Antibody Fv edits against an archaeal OB domain-containing protein

The target is an OB domain-containing protein from Archaea: MRQSKSTHRAKKTQAYRQKVSELVADSPVHRIELVLLRVYPRRMVYSDQYVGPVAAACGRDETGIVGVVLWNEQIEKVKVGDVLRIESGWCRSRNGELVVSTGKNGTMQILHR

The starting Fv, with its heavy chain (HC) and light chain (LC) each numbered sequentially, is: VH: EVQLQESGPSLVKPSQTLSLTCSVTGDSASNIGLSWIRKFPGNKLEYMGYILRSGSASYHPSLKSRISITRDTSKNQHYLQLSSVTTEDTATYYCANLSLQYWGEGTLVTVSA VL: DIVLTQSPATLSVTPGDSVSLSCRASQSIYDKLHWYQQKSHESPRLLIKYASTLESGIPSRFSGSGSGTDFTLSINSVETEDFGMYFCQQAFTILITFGGGTKLEIK

Structure prediction before any mutation:
Amino acid sequence: MRQSKSTHRAKKTQAYRQKVSELVADSPVHRIELVLLRVYPRRMVYSDQYVGPVAAACGRDETGIVGVVLWNEQIEKVKVGDVLRIESGWCRSRNGELVVSTGKNGTMQILHR
Amino acid sequence: EVQLQESGPSLVKPSQTLSLTCSVTGDSASNIGLSWIRKFPGNKLEYMGYILRSGSASYHPSLKSRISITRDTSKNQHYLQLSSVTTEDTATYYCANLSLQYWGEGTLVTVSA
Amino acid sequence: DIVLTQSPATLSVTPGDSVSLSCRASQSIYDKLHWYQQKSHESPRLLIKYASTLESGIPSRFSGSGSGTDFTLSINSVETEDFGMYFCQQAFTILITFGGGTKLEIK
Repeated sequence: MRQSKSTHRAKKTQAYRQKVSELVADSPVHRIELVLLRVYPRRMVYSDQYVGPVAAACGRDETGIVGVVLWNEQIEKVKVGDVLRIESGWCRSRNGELVVSTGKNGTMQILHR
Repeated sequence: EVQLQESGPSLVKPSQTLSLTCSVTGDSASNIGLSWIRKFPGNKLEYMGYILRSGSASYHPSLKSRISITRDTSKNQHYLQLSSVTTEDTATYYCANLSLQYWGEGTLVTVSA
Repeated sequence: DIVLTQSPATLSVTPGDSVSLSCRASQSIYDKLHWYQQKSHESPRLLIKYASTLESGIPSRFSGSGSGTDFTLSINSVETEDFGMYFCQQAFTILITFGGGTKLEIK
């Protein structure tokens, strides 16, 4: 008999990555890995929740292309062609297109350059 | 549709603390982020700092040691305190939203013995 | 700090004249520049955002141009209500800065 669901999911989740095709708007993103295709010029945002630099980007995996939002120091860390891992991030719909970011509590890591 | 109104004393003595209130009213005015700006005699504008919806504040480096921006969400009011004032702090003080689209009427504060 | 230098400091014109006001940034700020009008005893009023986008409710005789370091506010056929101070403001860095202003006055 295989181990309990919690044990199986914990080990699989640590190795598991979500794919672009599996993303759902307004939902957490536990782990996604994307190749950056383009990073657009940064702009300042002056909103009630956040004041600081933001850059739009796009990335892909084997299942599709998705928007990426980069915040603050993340913008200067990345280059086109980097493979990024976002963990504990967020997926949001913007103008009918999905966008992922680290959100408030997520992390970003460059796996490959 | 956001209306902002500064209030407070118009005369403050040197070495005292300047204290101003910004009252926020109108449609979609609840718990917005806010900026403080002052205009010196001679028409120089200085951005003093801001407070986010979260209550997190950030200040101009030259003022950081003597400025405080706070708010009371139940009253929809924001507060500016500037300690250890000198005559060089004589200015018209404005509150504005974070994108500087909506401004209060301004209040002149004179620092004089 | 990004320094914005406005010129001229004062511009004297007759109603009906067309004018241009200059704002120069100490480094490239792309199109991240806004223009404000402030009449006597009034608060600043946003005219132009992002160098060239006219704010809702602002007369079409106002226009903005430029990018990088050199920006221009133009007023086609100045009206009597247009006299007052004009400020540029950069929105490229967290620390917002303003230009020193241009006073538009009646000749």

All structures and effects on binding are computed rather than measured, and reflect how a predictive model judges the interface.

HC G33A + LC K32L + LC I94V + LC I96T is predicted to be very harmful relative to the starting design, which serves as the baseline. Originally, the HC G33 backbone hydrogen bonds to target D48, while LC K32, I94 and I96 rest against target R43, M44 and Y46, respectively. The mutant cannot be placed reliably on the target, and this result alone does not single out a responsible edit.

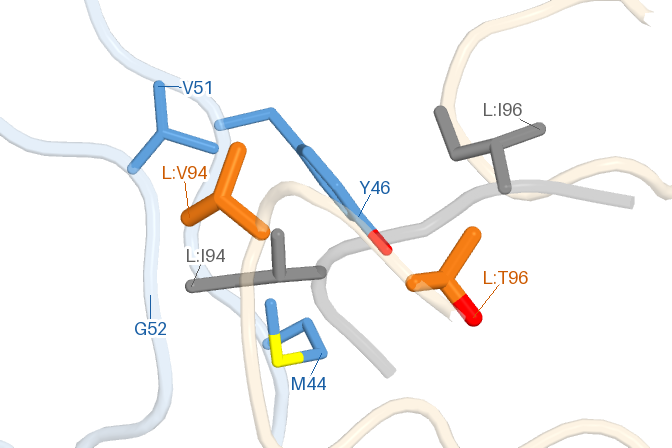
LC I94V + LC I96T near target M44, Y46, V51 and G52, with old side chains in gray, new ones in orange and target residues in blue. Throughout, dashed lines are the polar contacts of just the one model drawn; the description keeps to bonds found in a majority of the models.

HC G33A alone is predicted to weaken binding sharply. This CDR-H1 glycine lies close enough to target D48 to bond through its backbone, and with alanine no dependable binding mode emerges. There may be no room for even a methyl group. The edit could account for the previous loss, leaving the effects of those LC edits unknown.

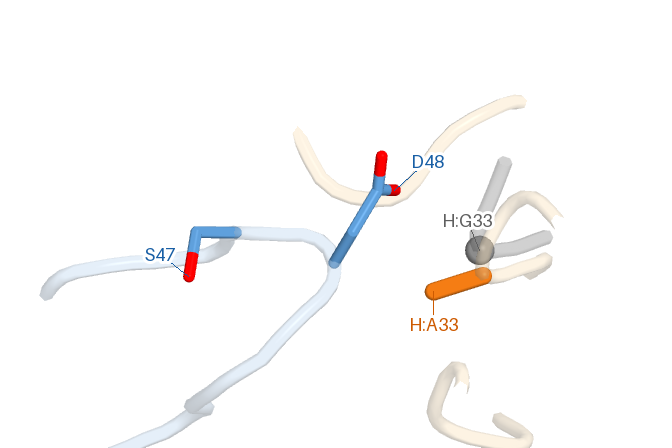
HC G33A beside target S47 and D48.

HC Y50V is predicted to be highly damaging. The CDR-H2 tyrosine lies against target V51, whereas the mutant's placement is uncertain. Valine is hydrophobic but probably too short to supply the ring's contact surface.

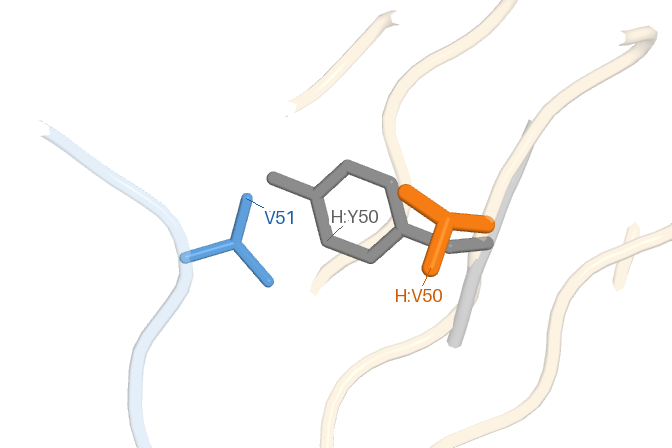
HC Y50V overlaid on the baseline pose, with target V51.

The HC L52Q mutant is predicted to bind far more weakly. In the baseline, this CDR-H2 leucine spans target Q49, Y50 and V51. Glutamine yields no trustworthy complex, possibly because its amide is costly to bury against a largely nonpolar patch.

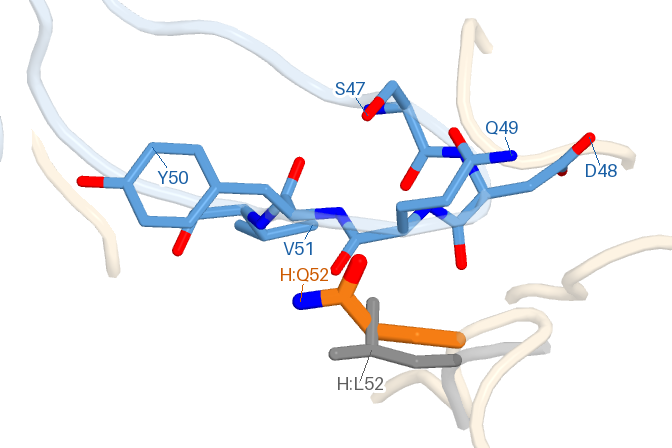
HC L52Q overlaid on the baseline pose, with target S47 through V51.

LC I96W is also predicted to be very harmful. The CDR-L3 isoleucine is one of several residues gathered around target Y46, and the much larger indole may overcrowd them. The mutant's structure is too uncertain to confirm a clash.

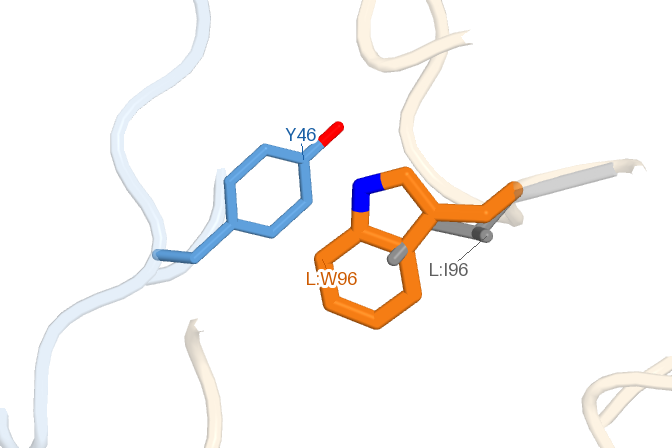
LC I96W superimposed on the baseline pose, with target Y46.

HC S99Q is predicted to be tolerated, with essentially no change. The CDR-H3 serine only grazes target Y46, while the longer glutamine reaches that residue's backbone and forms a hydrogen bond. The bond may merely repay the cost of ordering and desolvating the side chain. The edit is not kept.

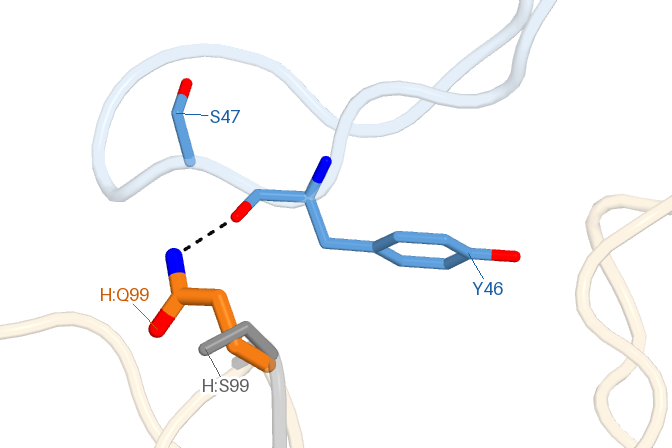
HC S99Q beside target Y46 and S47.

HC L52F is predicted to weaken binding greatly. Leucine's fit against target Q49, Y50 and V51 gives way to an ill-defined complex. Since phenylalanine is nonpolar too, hydrophobicity alone seems insufficient here, and size and shape probably matter.

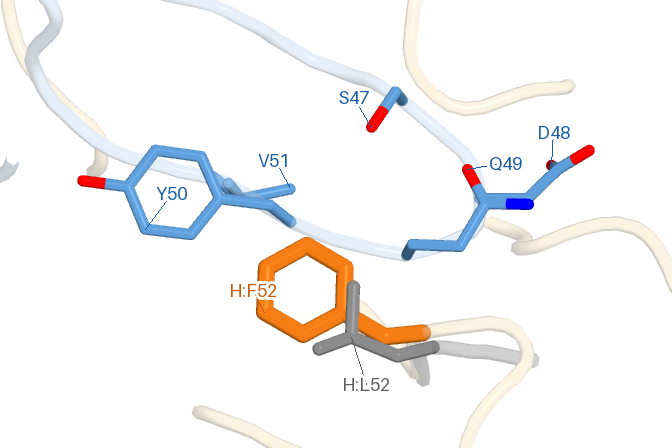
HC L52F superimposed on the baseline pose, with target S47 through V51.

At the same position, HC L52R is predicted to be severely damaging. Although target D48 is nearby, no credible arrangement appears in which arginine pairs with it. Polar, aromatic and charged replacements all fare badly, suggesting that the patch at target Q49 to V51 prefers a compact aliphatic partner.

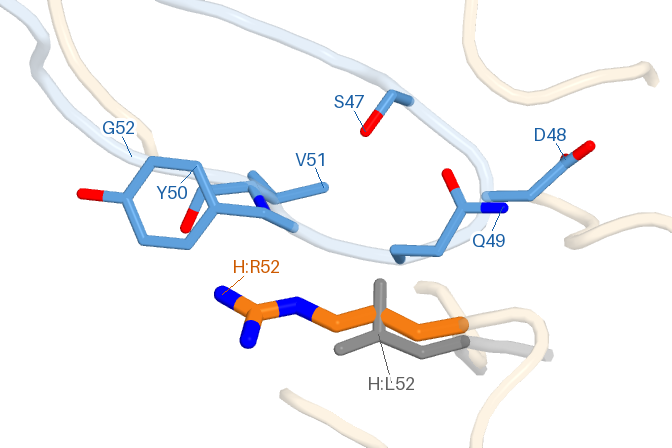
HC L52R overlaid on the baseline pose, with target S47 through G52.

HC Y50R is predicted to be very harmful. The ring that meets target V51 becomes a flexible, charged chain, and the Fv has no settled position. Together with the valine result, this suggests that the contact needs a broad aromatic surface, which length alone cannot replace.

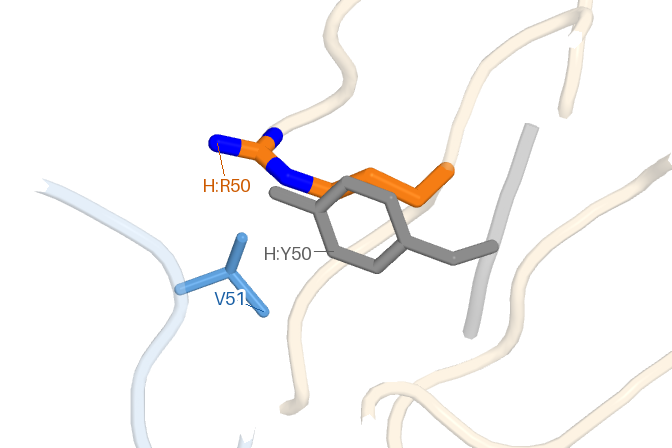
HC Y50R beside target V51.

For HC L98F, the prediction is much weaker binding. The CDR-H3 leucine sits against target Y46, and the mutant's contacts cannot be assigned with confidence. As with LC I96W, the space around that tyrosine may be too tight for another ring.

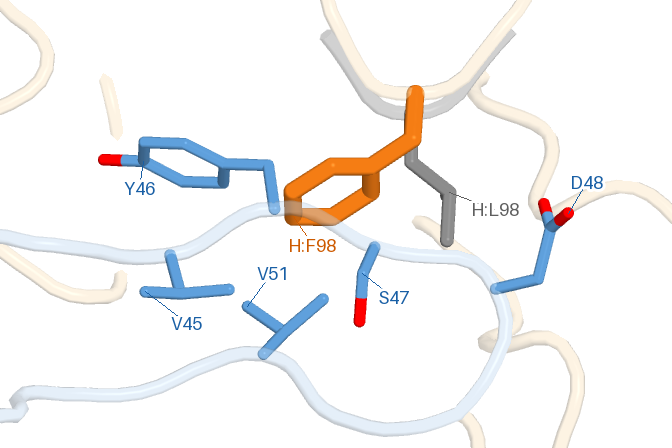
HC L98F overlaid on the baseline pose, with target V45, Y46, S47, D48 and V51.

HC G33H + LC T93V + LC I94F + LC I96M is predicted to be highly damaging. In the baseline, HC G33 and LC T93 make backbone hydrogen bonds to target D48 and Y46, and LC I94 and I96 touch target M44 and Y46. No reliable complex is obtained. HC G33H is a plausible cause given the alanine result, but it is not isolated. The starting design remains the baseline.

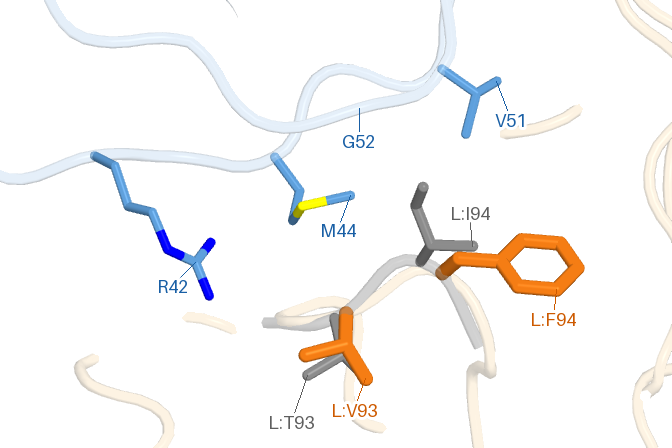
LC T93V + LC I94F overlaid on the baseline pose, with target R42, M44, V51 and G52.

LC F92E is predicted to strengthen binding. The CDR-L3 phenylalanine leans on target R42 and makes a backbone hydrogen bond to it. Glutamate keeps that bond and replaces the packing with a salt bridge, so the gain likely comes from matching the arginine's positive charge. Elsewhere, HC L98 picks up contacts with target S47 and D48. This mutant becomes the baseline.

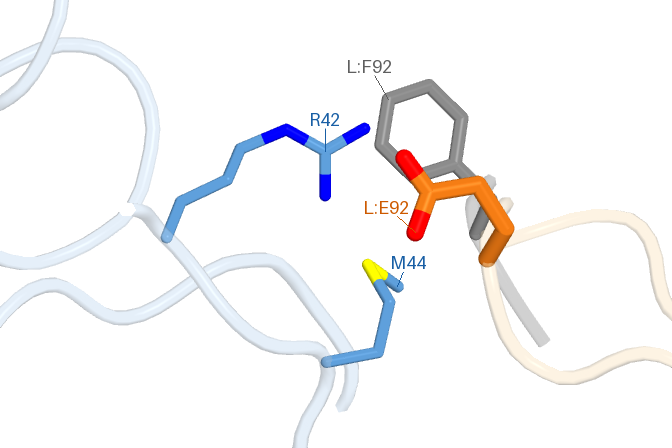
LC F92E beside target R42 and M44.

On that background, HC L98I + HC S99K + LC T93Q + LC I94L is predicted to be advantageous. HC I98 retains contact with target Y46 and S47 but gives up D48. HC K99 lies along target Y46 and hydrogen bonds to its backbone, where serine hardly reached. LC Q93 preserves the backbone hydrogen bond to target Y46, and LC L94 stays on target M44 while trading G52 for V51. LC K32 loses its contact with target R43.

Closer packing around target Y46 and V51 may explain the gain, but no single edit can be credited, particularly as a similar hydrogen bond from HC S99Q made no difference. All four edits enter the baseline.

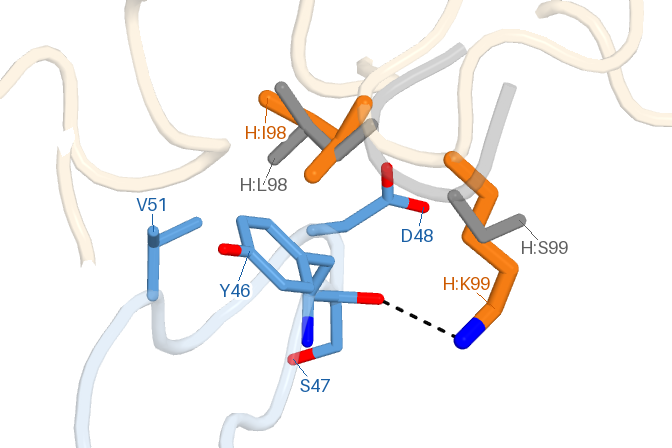
HC L98I + HC S99K with target Y46, S47, D48 and V51.

HC Q101S is predicted to be harmless but brings no benefit. Neither residue at this CDR-H3 position has a consistent contact with the target, which fits the neutral result. The baseline keeps glutamine.

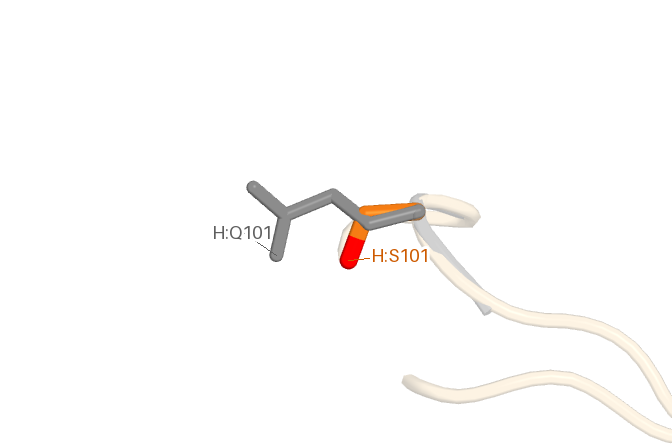
HC Q101S, with no target residue close enough to draw.

LC L95P is predicted to be helpful. Neither leucine nor proline engages the target steadily, so contacts do not explain the gain. Proline restricts the backbone and might hold CDR-L3 in a shape that suits its neighbors, LC L94 and I96. The edit is kept.

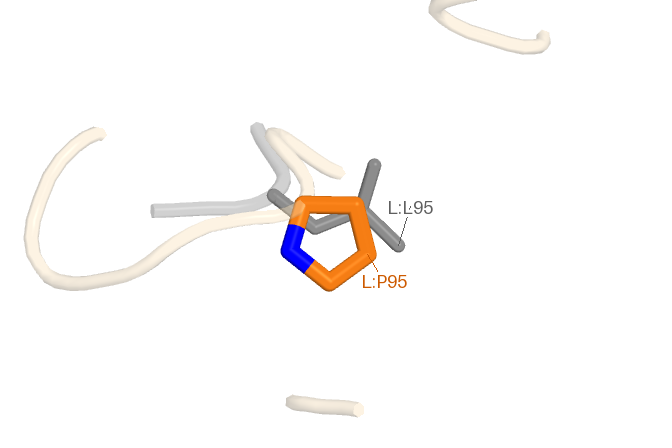
LC L95P, with no target residue near enough to show.

The best design combines HC L98I + HC S99K + LC F92E + LC T93Q + LC I94L + LC L95P. Its interface is modelled with confidence, and it is predicted to bind far better than the start: VH: EVQLQESGPSLVKPSQTLSLTCSVTGDSASNIGLSWIRKFPGNKLEYMGYILRSGSASYHPSLKSRISITRDTSKNQHYLQLSSVTTEDTATYYCANIKLQYWGEGTLVTVSA VL: DIVLTQSPATLSVTPGDSVSLSCRASQSIYDKLHWYQQKSHESPRLLIKYASTLESGIPSRFSGSGSGTDFTLSINSVETEDFGMYFCQQAEQLPITFGGGTKLEIK

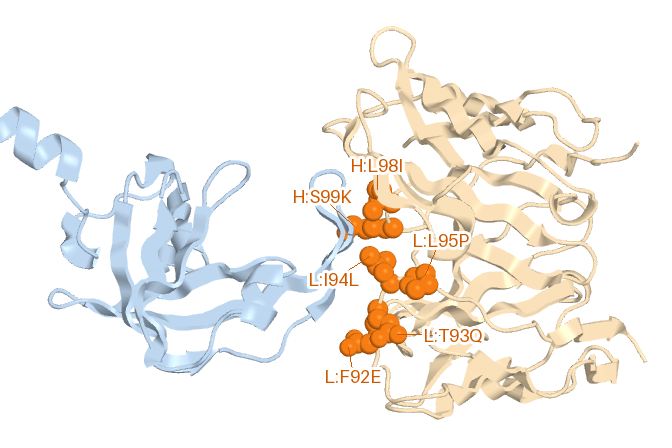
The whole final complex, with the target in pale blue, the binder in pale orange and side chains that differ from the start as orange spheres.

The predictions favor a binder that covers the target from R42 to V51, surrounding Y46 and meeting the charges on either side. In the best design, target Y46 is enclosed by HC I98, HC K99, LC A91 and LC I96, with hydrogen bonds from HC K99 and the LC A91 backbone. Target R42 is best served by an acidic residue at LC 92. Target D48 takes a salt bridge from HC R53, a position never varied, and backbone hydrogen bonds from both HC R53 and G33. Around target V51, the favored partners are tyrosine at HC 50 and leucine at HC 52, joined by an aliphatic residue at LC 94 that also covers target M44. Proline is preferred at LC 95 despite making no steady contact.

The predictions argue against adding a side chain at HC G33, replacing the HC Y50 ring with a small or charged group, making HC L52 polar, charged or aromatic, and putting bulky aromatics beside target Y46 at HC 98 or LC 96.